Mutational analysis of a nanobody designed against PqqD

The target was coenzyme PQQ synthesis protein D (PqqD) from Actinomycetes.

Target sequence: MILALADGVSFRQTNTGLVMLFNRVSGIMYELNETAAEIAKIVADGATRLDELVDRMCVAFDGDSALIGEDTRRFVSDFIKLGIVTAREGED

Starting nanobody sequence, numbered sequentially: EVKLVESGGGLVQPGGSLRLSCAASGSIFSLFSIGWYRQTPGKQRDLVADITSNLIIRYGDSVKGRFTISRDNTKNTVYLQMNSLKPEDTAVYYCYGEDYDDNEYWGQGTQVTVSS

Predicted complex (target, then binder):
């Protein structure tokens, strides 16, 4: 599974470090917590395999790698449901 | 089934603040998202803000950083803090929830009026 930001969605970071996504078609702004922001940052930087994303999240955050992996997959599922991330290759 | 009850609406002067509350009578954890839409007469309901169970927050284009949504899972309650209110914010505000099966839940609505 390869992840990317959906067309028309842009990554933004404020001067105070707040991370947001903006969908210029709908006008909707998405405010992200620390975990969601890191996922969005990685995916915005380039098309990213899900297993690579999980590995990078385990490096970026302290804690149980299995729990971080589960949380990462749930955030990705939510991003896809919200239409701000797209997935390619295979149905997962 | 989830039942949503709004409170906190009222009359406020321009530049003022209001805080809306939405209490969920069922389990708030059954919802994918919960938040607020608003409707003026003759128009469709517009997204104001919502928050997912993973704390991803959406804001509609009309609020531009003036409103803040928050969630208290221990009280099954979602709050909308509305600051710097303008006459254009006058509307009926509806609590709205969506579960993981795409079922929609609407509250009864609370009137917010911003006027001199």
């Amino acid at each position: 599974m390869i992840l990317a930001l959906a067309d028309g969605v842009s990554f933004r970071q404020t001067n105070t470090g707040l991370v947001m996504l903006f969908n210029r078609v709908s006008g909707i702004m998405y405010e992200l917590n620390e975990t969601a922001a890191e996922i969005a940052k990685i995916v915005a930087d380039g098309a990213t395999r899900l297993d690579e994303l999980v590995d990078r999240m385990c490096v970026a955050f302290d804690g149980d790698s299995a729990l971080i992996g589960e949380d990462t997959r749930r955030f990705v599922s939510d991003f896809i449901k919200l239409g701000i991330v797209t997935a390619r290759e295979g149905e997962d | 089934e989830v039942k949503l009850v709004e409170s906190g609406g009222g009359l406020v002067q321009p530049g003022g603040s209001l805080r809306l509350s939405c209490a969920a009578s069922g389990s708030i954890f059954s919802l994918f998202s919960i938040g607020w839409y608003r409707q003026t007469p003759g128009k469709q309901r517009d997204l104001v803000a919502d928050i997912t169970s993973n704390l991803i927050i959406r804001y509609g284009d009309s609020v531009k950083g003036r409103f803040t949504i928050s969630r208290d899972n221990t009280k099954n309650t979602v709050y909308l803090q509305m600051n710097s209110l303008k006459p254009e914010d006058t509307a009926v505000y509806y609590c709205y929830g969506e579960d993981y099966d795409d079922n929609e839940y609407w509250g009864q609505g609370t009137q917010v009026t911003v006027s001199s």

All structures and changes in binding were computational predictions, and none was confirmed by measurement.

Mutant 1. The predicted annotation for nanobody mutations L55F, Y59D and D102E was affinity-neutral, and the starting design remained the parent sequence. In CDR2, position 55 still only grazed target E31 and N33. D59 kept the main-chain hydrogen bond to target M29 but placed a negative charge near target E31. In CDR3, the longer E102 preserved the salt bridge to target K81.

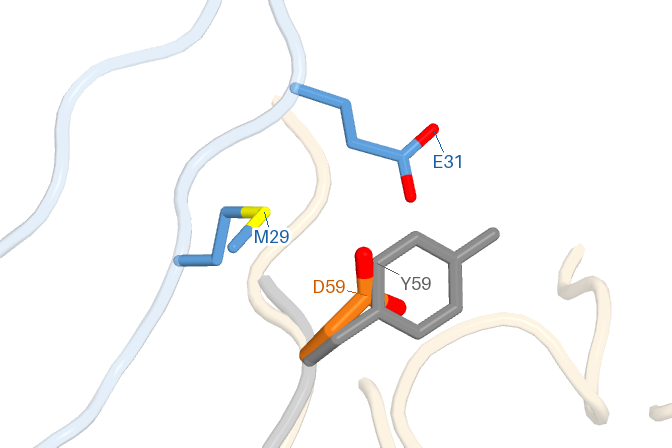
Y59D with target M29 and E31, showing the old side chain in gray, the new one in orange and target residues in blue. Only one of the repeated predictions is pictured each time, with dashes for its possible hydrogen bonds; the description keeps to bonds found in a majority of the models.

Mutant 2. When F32L, L55Q and D102N were introduced, the complex was predicted to be weaker, and no reliable binding mode emerged. In the parent sequence, F32 of CDR1 lay against target helix residues D78, K81 and L82, D102 paired with target K81, and L55 was peripheral. Loss of the aromatic ring or the charge may have contributed.

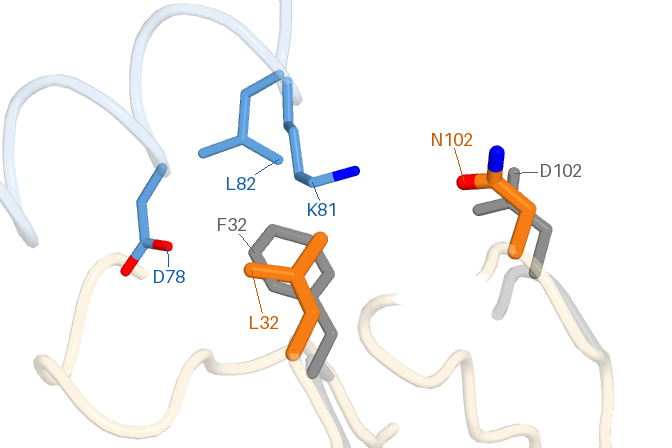
F32L and D102N with target D78, K81 and L82.

Mutant 3. In terms of predicted binding, I57K was an improvement over the parent sequence. This CDR2 position retained its packing and main-chain hydrogen bond with target strand residue E31, while lysine added a salt bridge to the same glutamate, the likely source of the gain. Nanobody framework residue K64 also came into contact with target M29. I57K was carried forward.

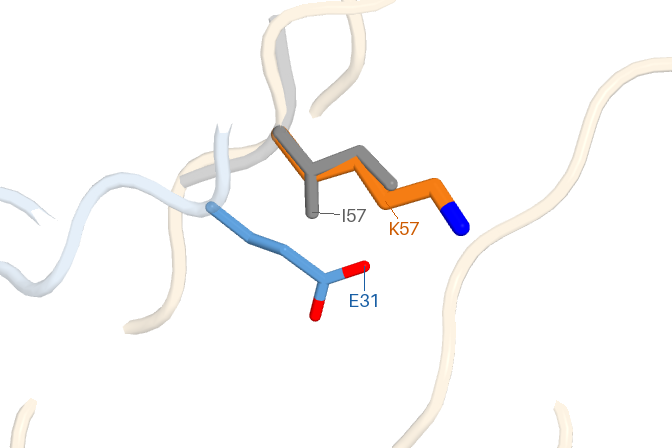
I57K with target E31.

Mutant 4. The computed annotation for I56Y was strongly affinity-reducing. I56 of CDR2 had rested against a hydrophobic patch formed by target F75, F79 and L82, whereas the mutant could not be placed with confidence. The bulk and polar hydroxyl of tyrosine probably suited this patch less well than a compact aliphatic side chain.

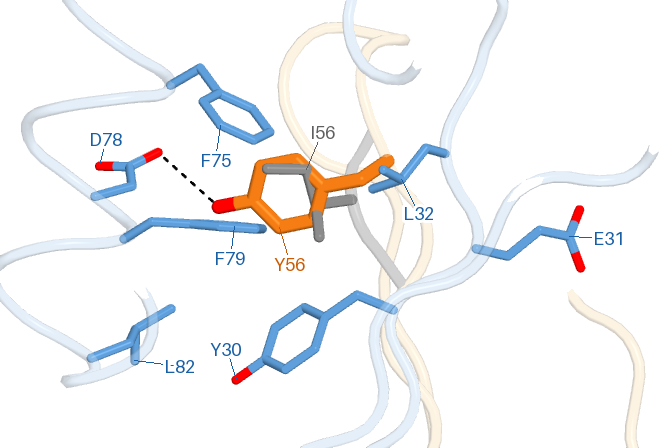
I56Y with target residues including F75, F79 and L82.

Mutant 5. With N54L, R58S and Y59H in CDR2, the modelled complex was weaker. L54 touched target R74 and F75 but lost the hydrogen bonds to target N33, R74 and D78. S58 reached target Y30 but no longer I28 or L82, while H59 preserved the contacts with target M29. The salt bridge from K57 to target E31 also disappeared. The decline could not be assigned to any one mutation.

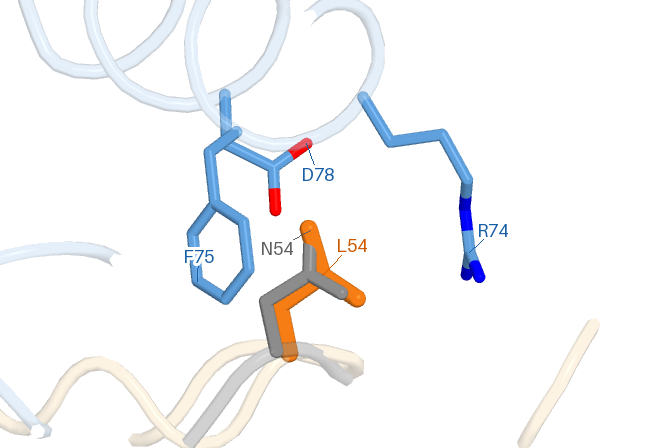
N54L with target R74, F75 and D78.

Mutant 6. For predicted binding, N103E was neither a gain nor a loss, and it was not retained. Neither side chain at this CDR3 position made a persistent contact with the target, so the added charge apparently had no partner.

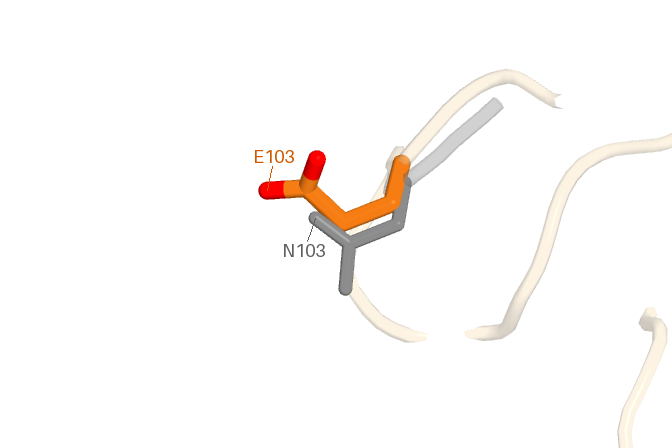
N103E, with no target residue near enough to be drawn.

Mutant 7. Together, F32L, I56F and Y59H were predicted to be strongly affinity-reducing, and no dependable arrangement of the complex was found. F32 and I56 had both leaned on the target helix bearing L82, and Y59 had paired with target M29. Since histidine preserved that pairing in mutant 5, and an aromatic residue at 56 was damaging alone in mutant 4, I56F was a plausible cause, although F32L could have contributed.

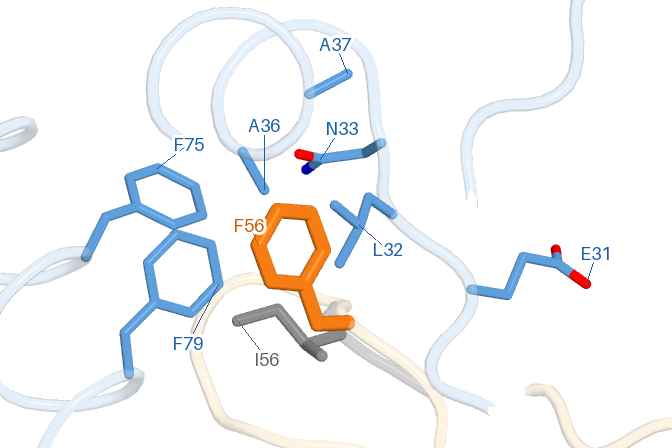
I56F, superimposed on the parent pose, with target residues including L32, A36, F75 and F79.

Mutant 8. When D102R was introduced, the complex was computed to be weaker. The salt bridge to target K81 gave way to two positive charges in close proximity. Together with the tolerance of glutamate in mutant 1, this suggested a preference for an acidic side chain opposite that lysine.

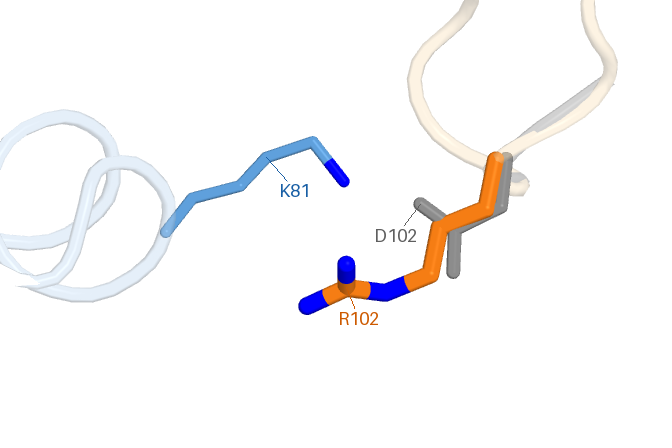
D102R with target K81.

Mutant 9. In terms of expected binding, the combination of T52L, N54G and Y100F was a large step backward, leaving the nanobody's placement uncertain. In the parent sequence, T52 of CDR2 had brushed target D78 and L82, Y100 of CDR3 had brushed target D78 and K81, and N54 had hydrogen-bonded to target N33, R74 and D78. The larger L52 might have crowded the target helix, but the three effects were not separated.

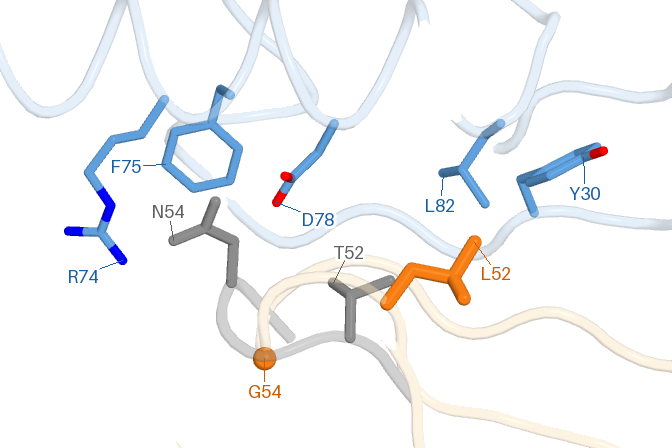
N54G and T52L, superimposed on the parent pose, with target Y30, R74, F75, D78 and L82.

Mutant 10. The predicted annotation for F32N, S53L and I56F was strongly affinity-reducing, and no convincing binding mode was obtained. S53 of CDR2 had made no lasting target contact, whereas F32 had covered target D78, K81 and L82, and I56 had covered target F75, F79 and L82. A small polar residue at 32 and a bulky ring at 56 could each have disrupted this packing.

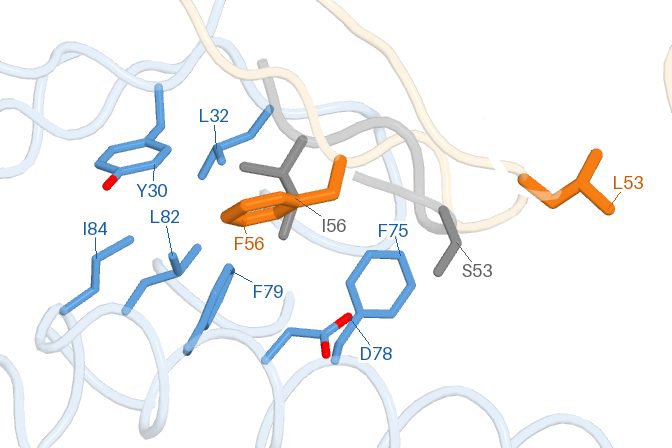
I56F and S53L with target residues including F75, D78, F79 and L82.

Mutant 11. When S33A, N54G and L55G were introduced, the complex was predicted to be much tighter. A33 of CDR1, like the serine, made no stable target contact, and position 55 remained peripheral. G54 kept the backbone hydrogen bond to target N33 but gave up the contacts with target R74, F75 and D78, while I56 newly reached target A36. Adjacent glycines may have let CDR2 turn more easily and seat I56 better, although the contacts alone did not explain so large a gain. The result also implied that N54G alone was unlikely to account for mutant 9. All three mutations joined I57K in the parent sequence.

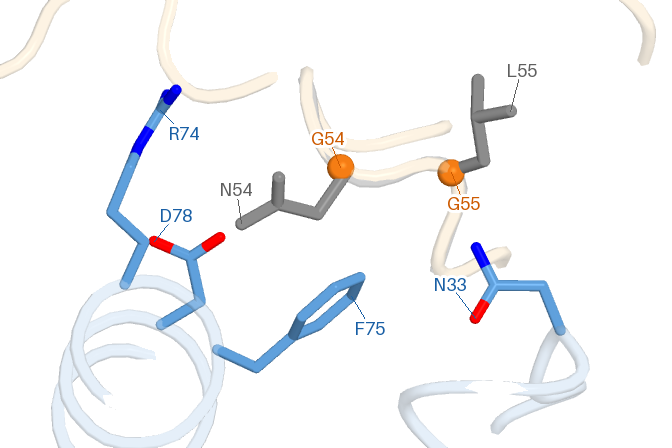
N54G and L55G with target N33, R74, F75 and D78.

Mutant 12. In modelled binding, Y100L was neither a gain nor a loss relative to the new parent sequence, and it was not kept. Y100 had by then formed a hydrogen bond to target R74, whereas leucine made no sustained contact. That bond therefore appeared to contribute little.

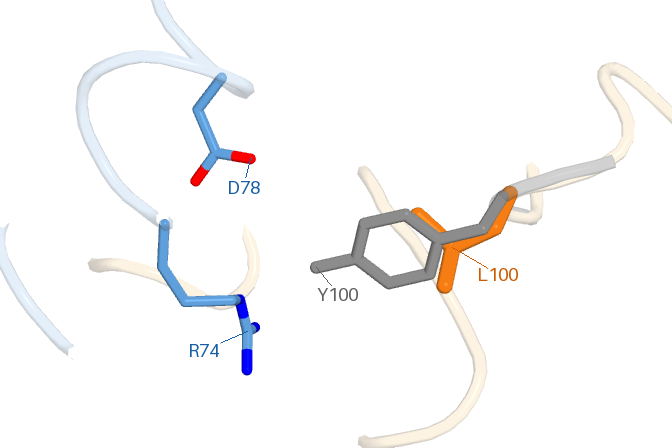
Y100L with target R74 and D78.

Mutant 13. I56S was computed to be strongly affinity-reducing, and the mutant had no well-defined position on the target. I56 had been nestled among target L32, A36, F75, F79 and L82. A small polar serine would be expected to leave this hydrophobic pocket largely unfilled.

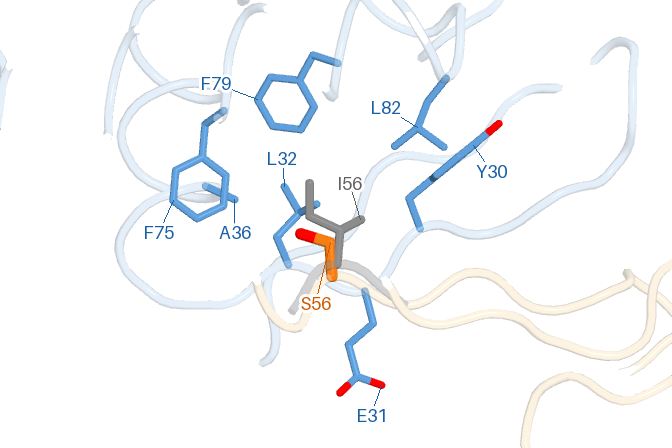
I56S, superimposed on the parent pose, with target residues including L32, A36, F75, F79 and L82.

Mutant 14. With S53P, the predicted complex was weaker. The marginal contacts of serine with target R74 and D78 vanished, and nanobody residues T52 and I56 lost their packing against target L82 and A36, respectively. Proline probably constrained the CDR2 backbone and shifted its neighbors.

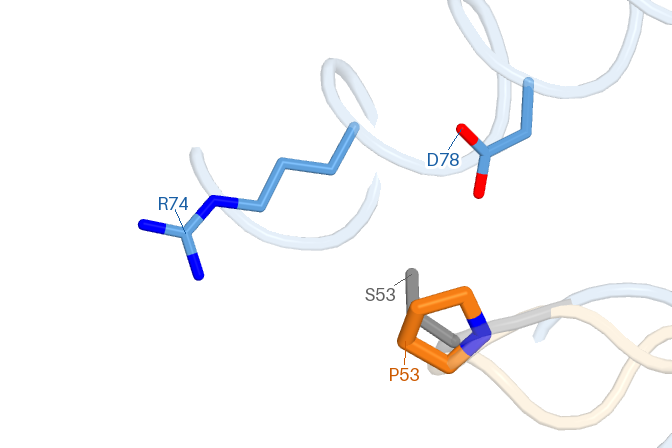
S53P with target R74 and D78.

Mutant 15. In terms of predicted binding, F29L was level with the parent sequence, which was left unchanged. Neither residue at this CDR1 position engaged the target consistently, so removing the ring cost no evident interaction.

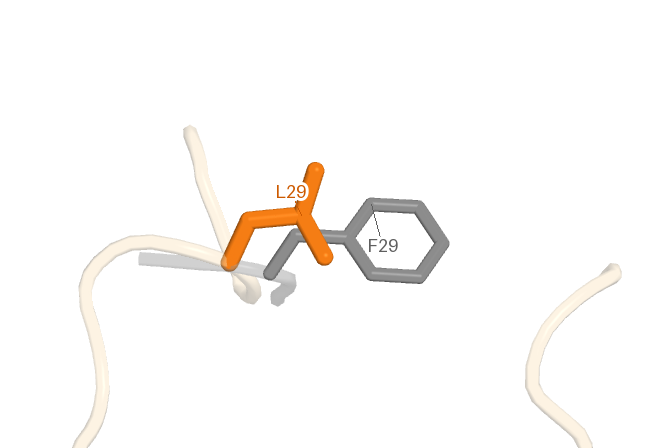
F29L, with no target residue within drawing range.

Mutant 16. The computed annotation for I56N, E98D and D102A was strongly affinity-reducing, and the complex could not be modelled reliably. I56N put a polar amide at the position that had filled the target's hydrophobic pocket. Of the two CDR3 acids that had paired with target K81, one was shortened and the other removed. Changes at either site could have contributed.

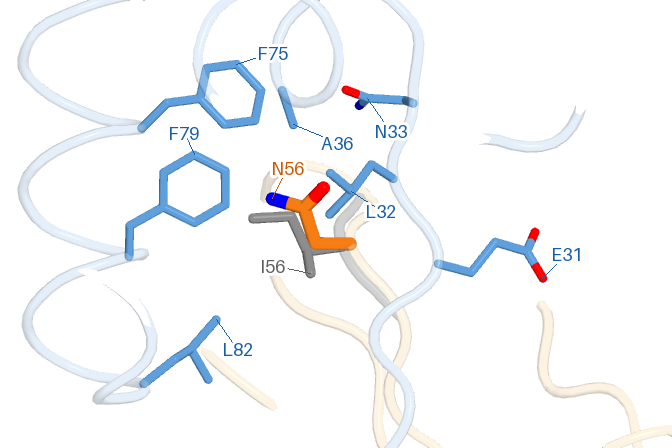
I56N, superimposed on the parent pose, with target residues including L32, A36, F75, F79 and L82.

Mutant 17. When S53G was introduced, the predicted strength of the complex was essentially no different, and the mutation was not adopted. Glycine still skimmed target R74 but no longer D78, which gained a hydrogen bond from nanobody Y100. The serine side chain thus seemed dispensable, consistent with a backbone effect of proline in mutant 14.

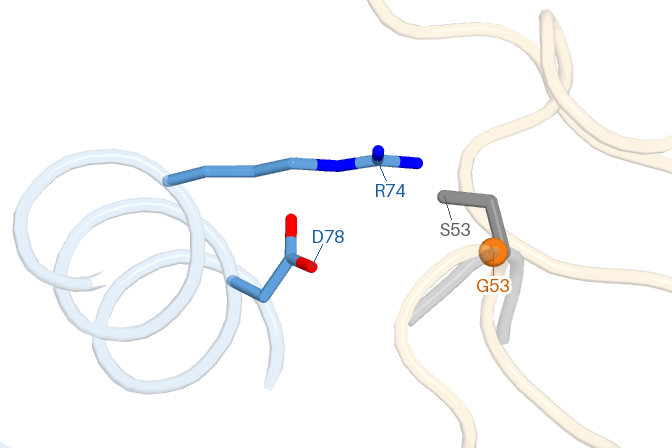
S53G with target R74 and D78.

The best design was mutant 11, which carried S33A, N54G, L55G and I57K. It had a confidently modelled interface and was predicted to bind far better than the starting nanobody.

Final sequence: EVKLVESGGGLVQPGGSLRLSCAASGSIFSLFAIGWYRQTPGKQRDLVADITSGGIKRYGDSVKGRFTISRDNTKNTVYLQMNSLKPEDTAVYYCYGEDYDDNEYWGQGTQVTVSS

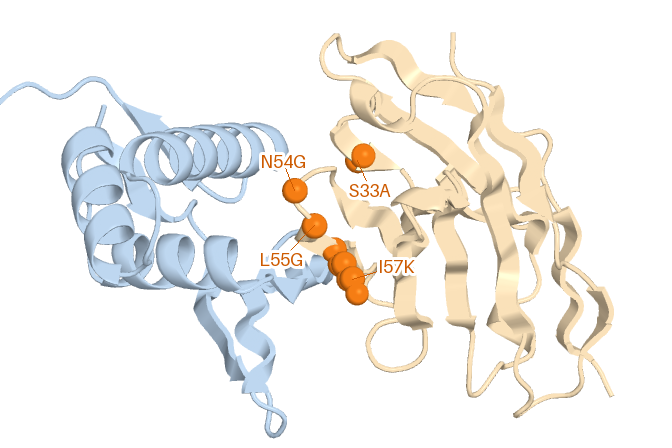
The final complex, with the target in pale blue, the nanobody in pale orange and side chains differing from the start as orange spheres.

Overall, the predictions favored an interface centered on nanobody CDR2, with a branched aliphatic residue, I56, in the pocket of target L32, A36, F75, F79 and L82. Next to it, the backbones of nanobody positions 57 and 59 paired with target strand residues E31 and M29, and a positive side chain at 57 complemented the glutamate. The long R58 spanned target I28, Y30 and L82, and the aromatic F32 covered the target helix, although neither was mutated alone. In CDR3, acids at 98 and 102 flanked target K81. Glycines at 54 and 55 with alanine at 33 were favored as a set.

The predictions argued against aromatic or polar residues at nanobody position 56, proline at 53 and a positive charge at 102, whereas the single mutations at 29, 100 and 103 made little difference.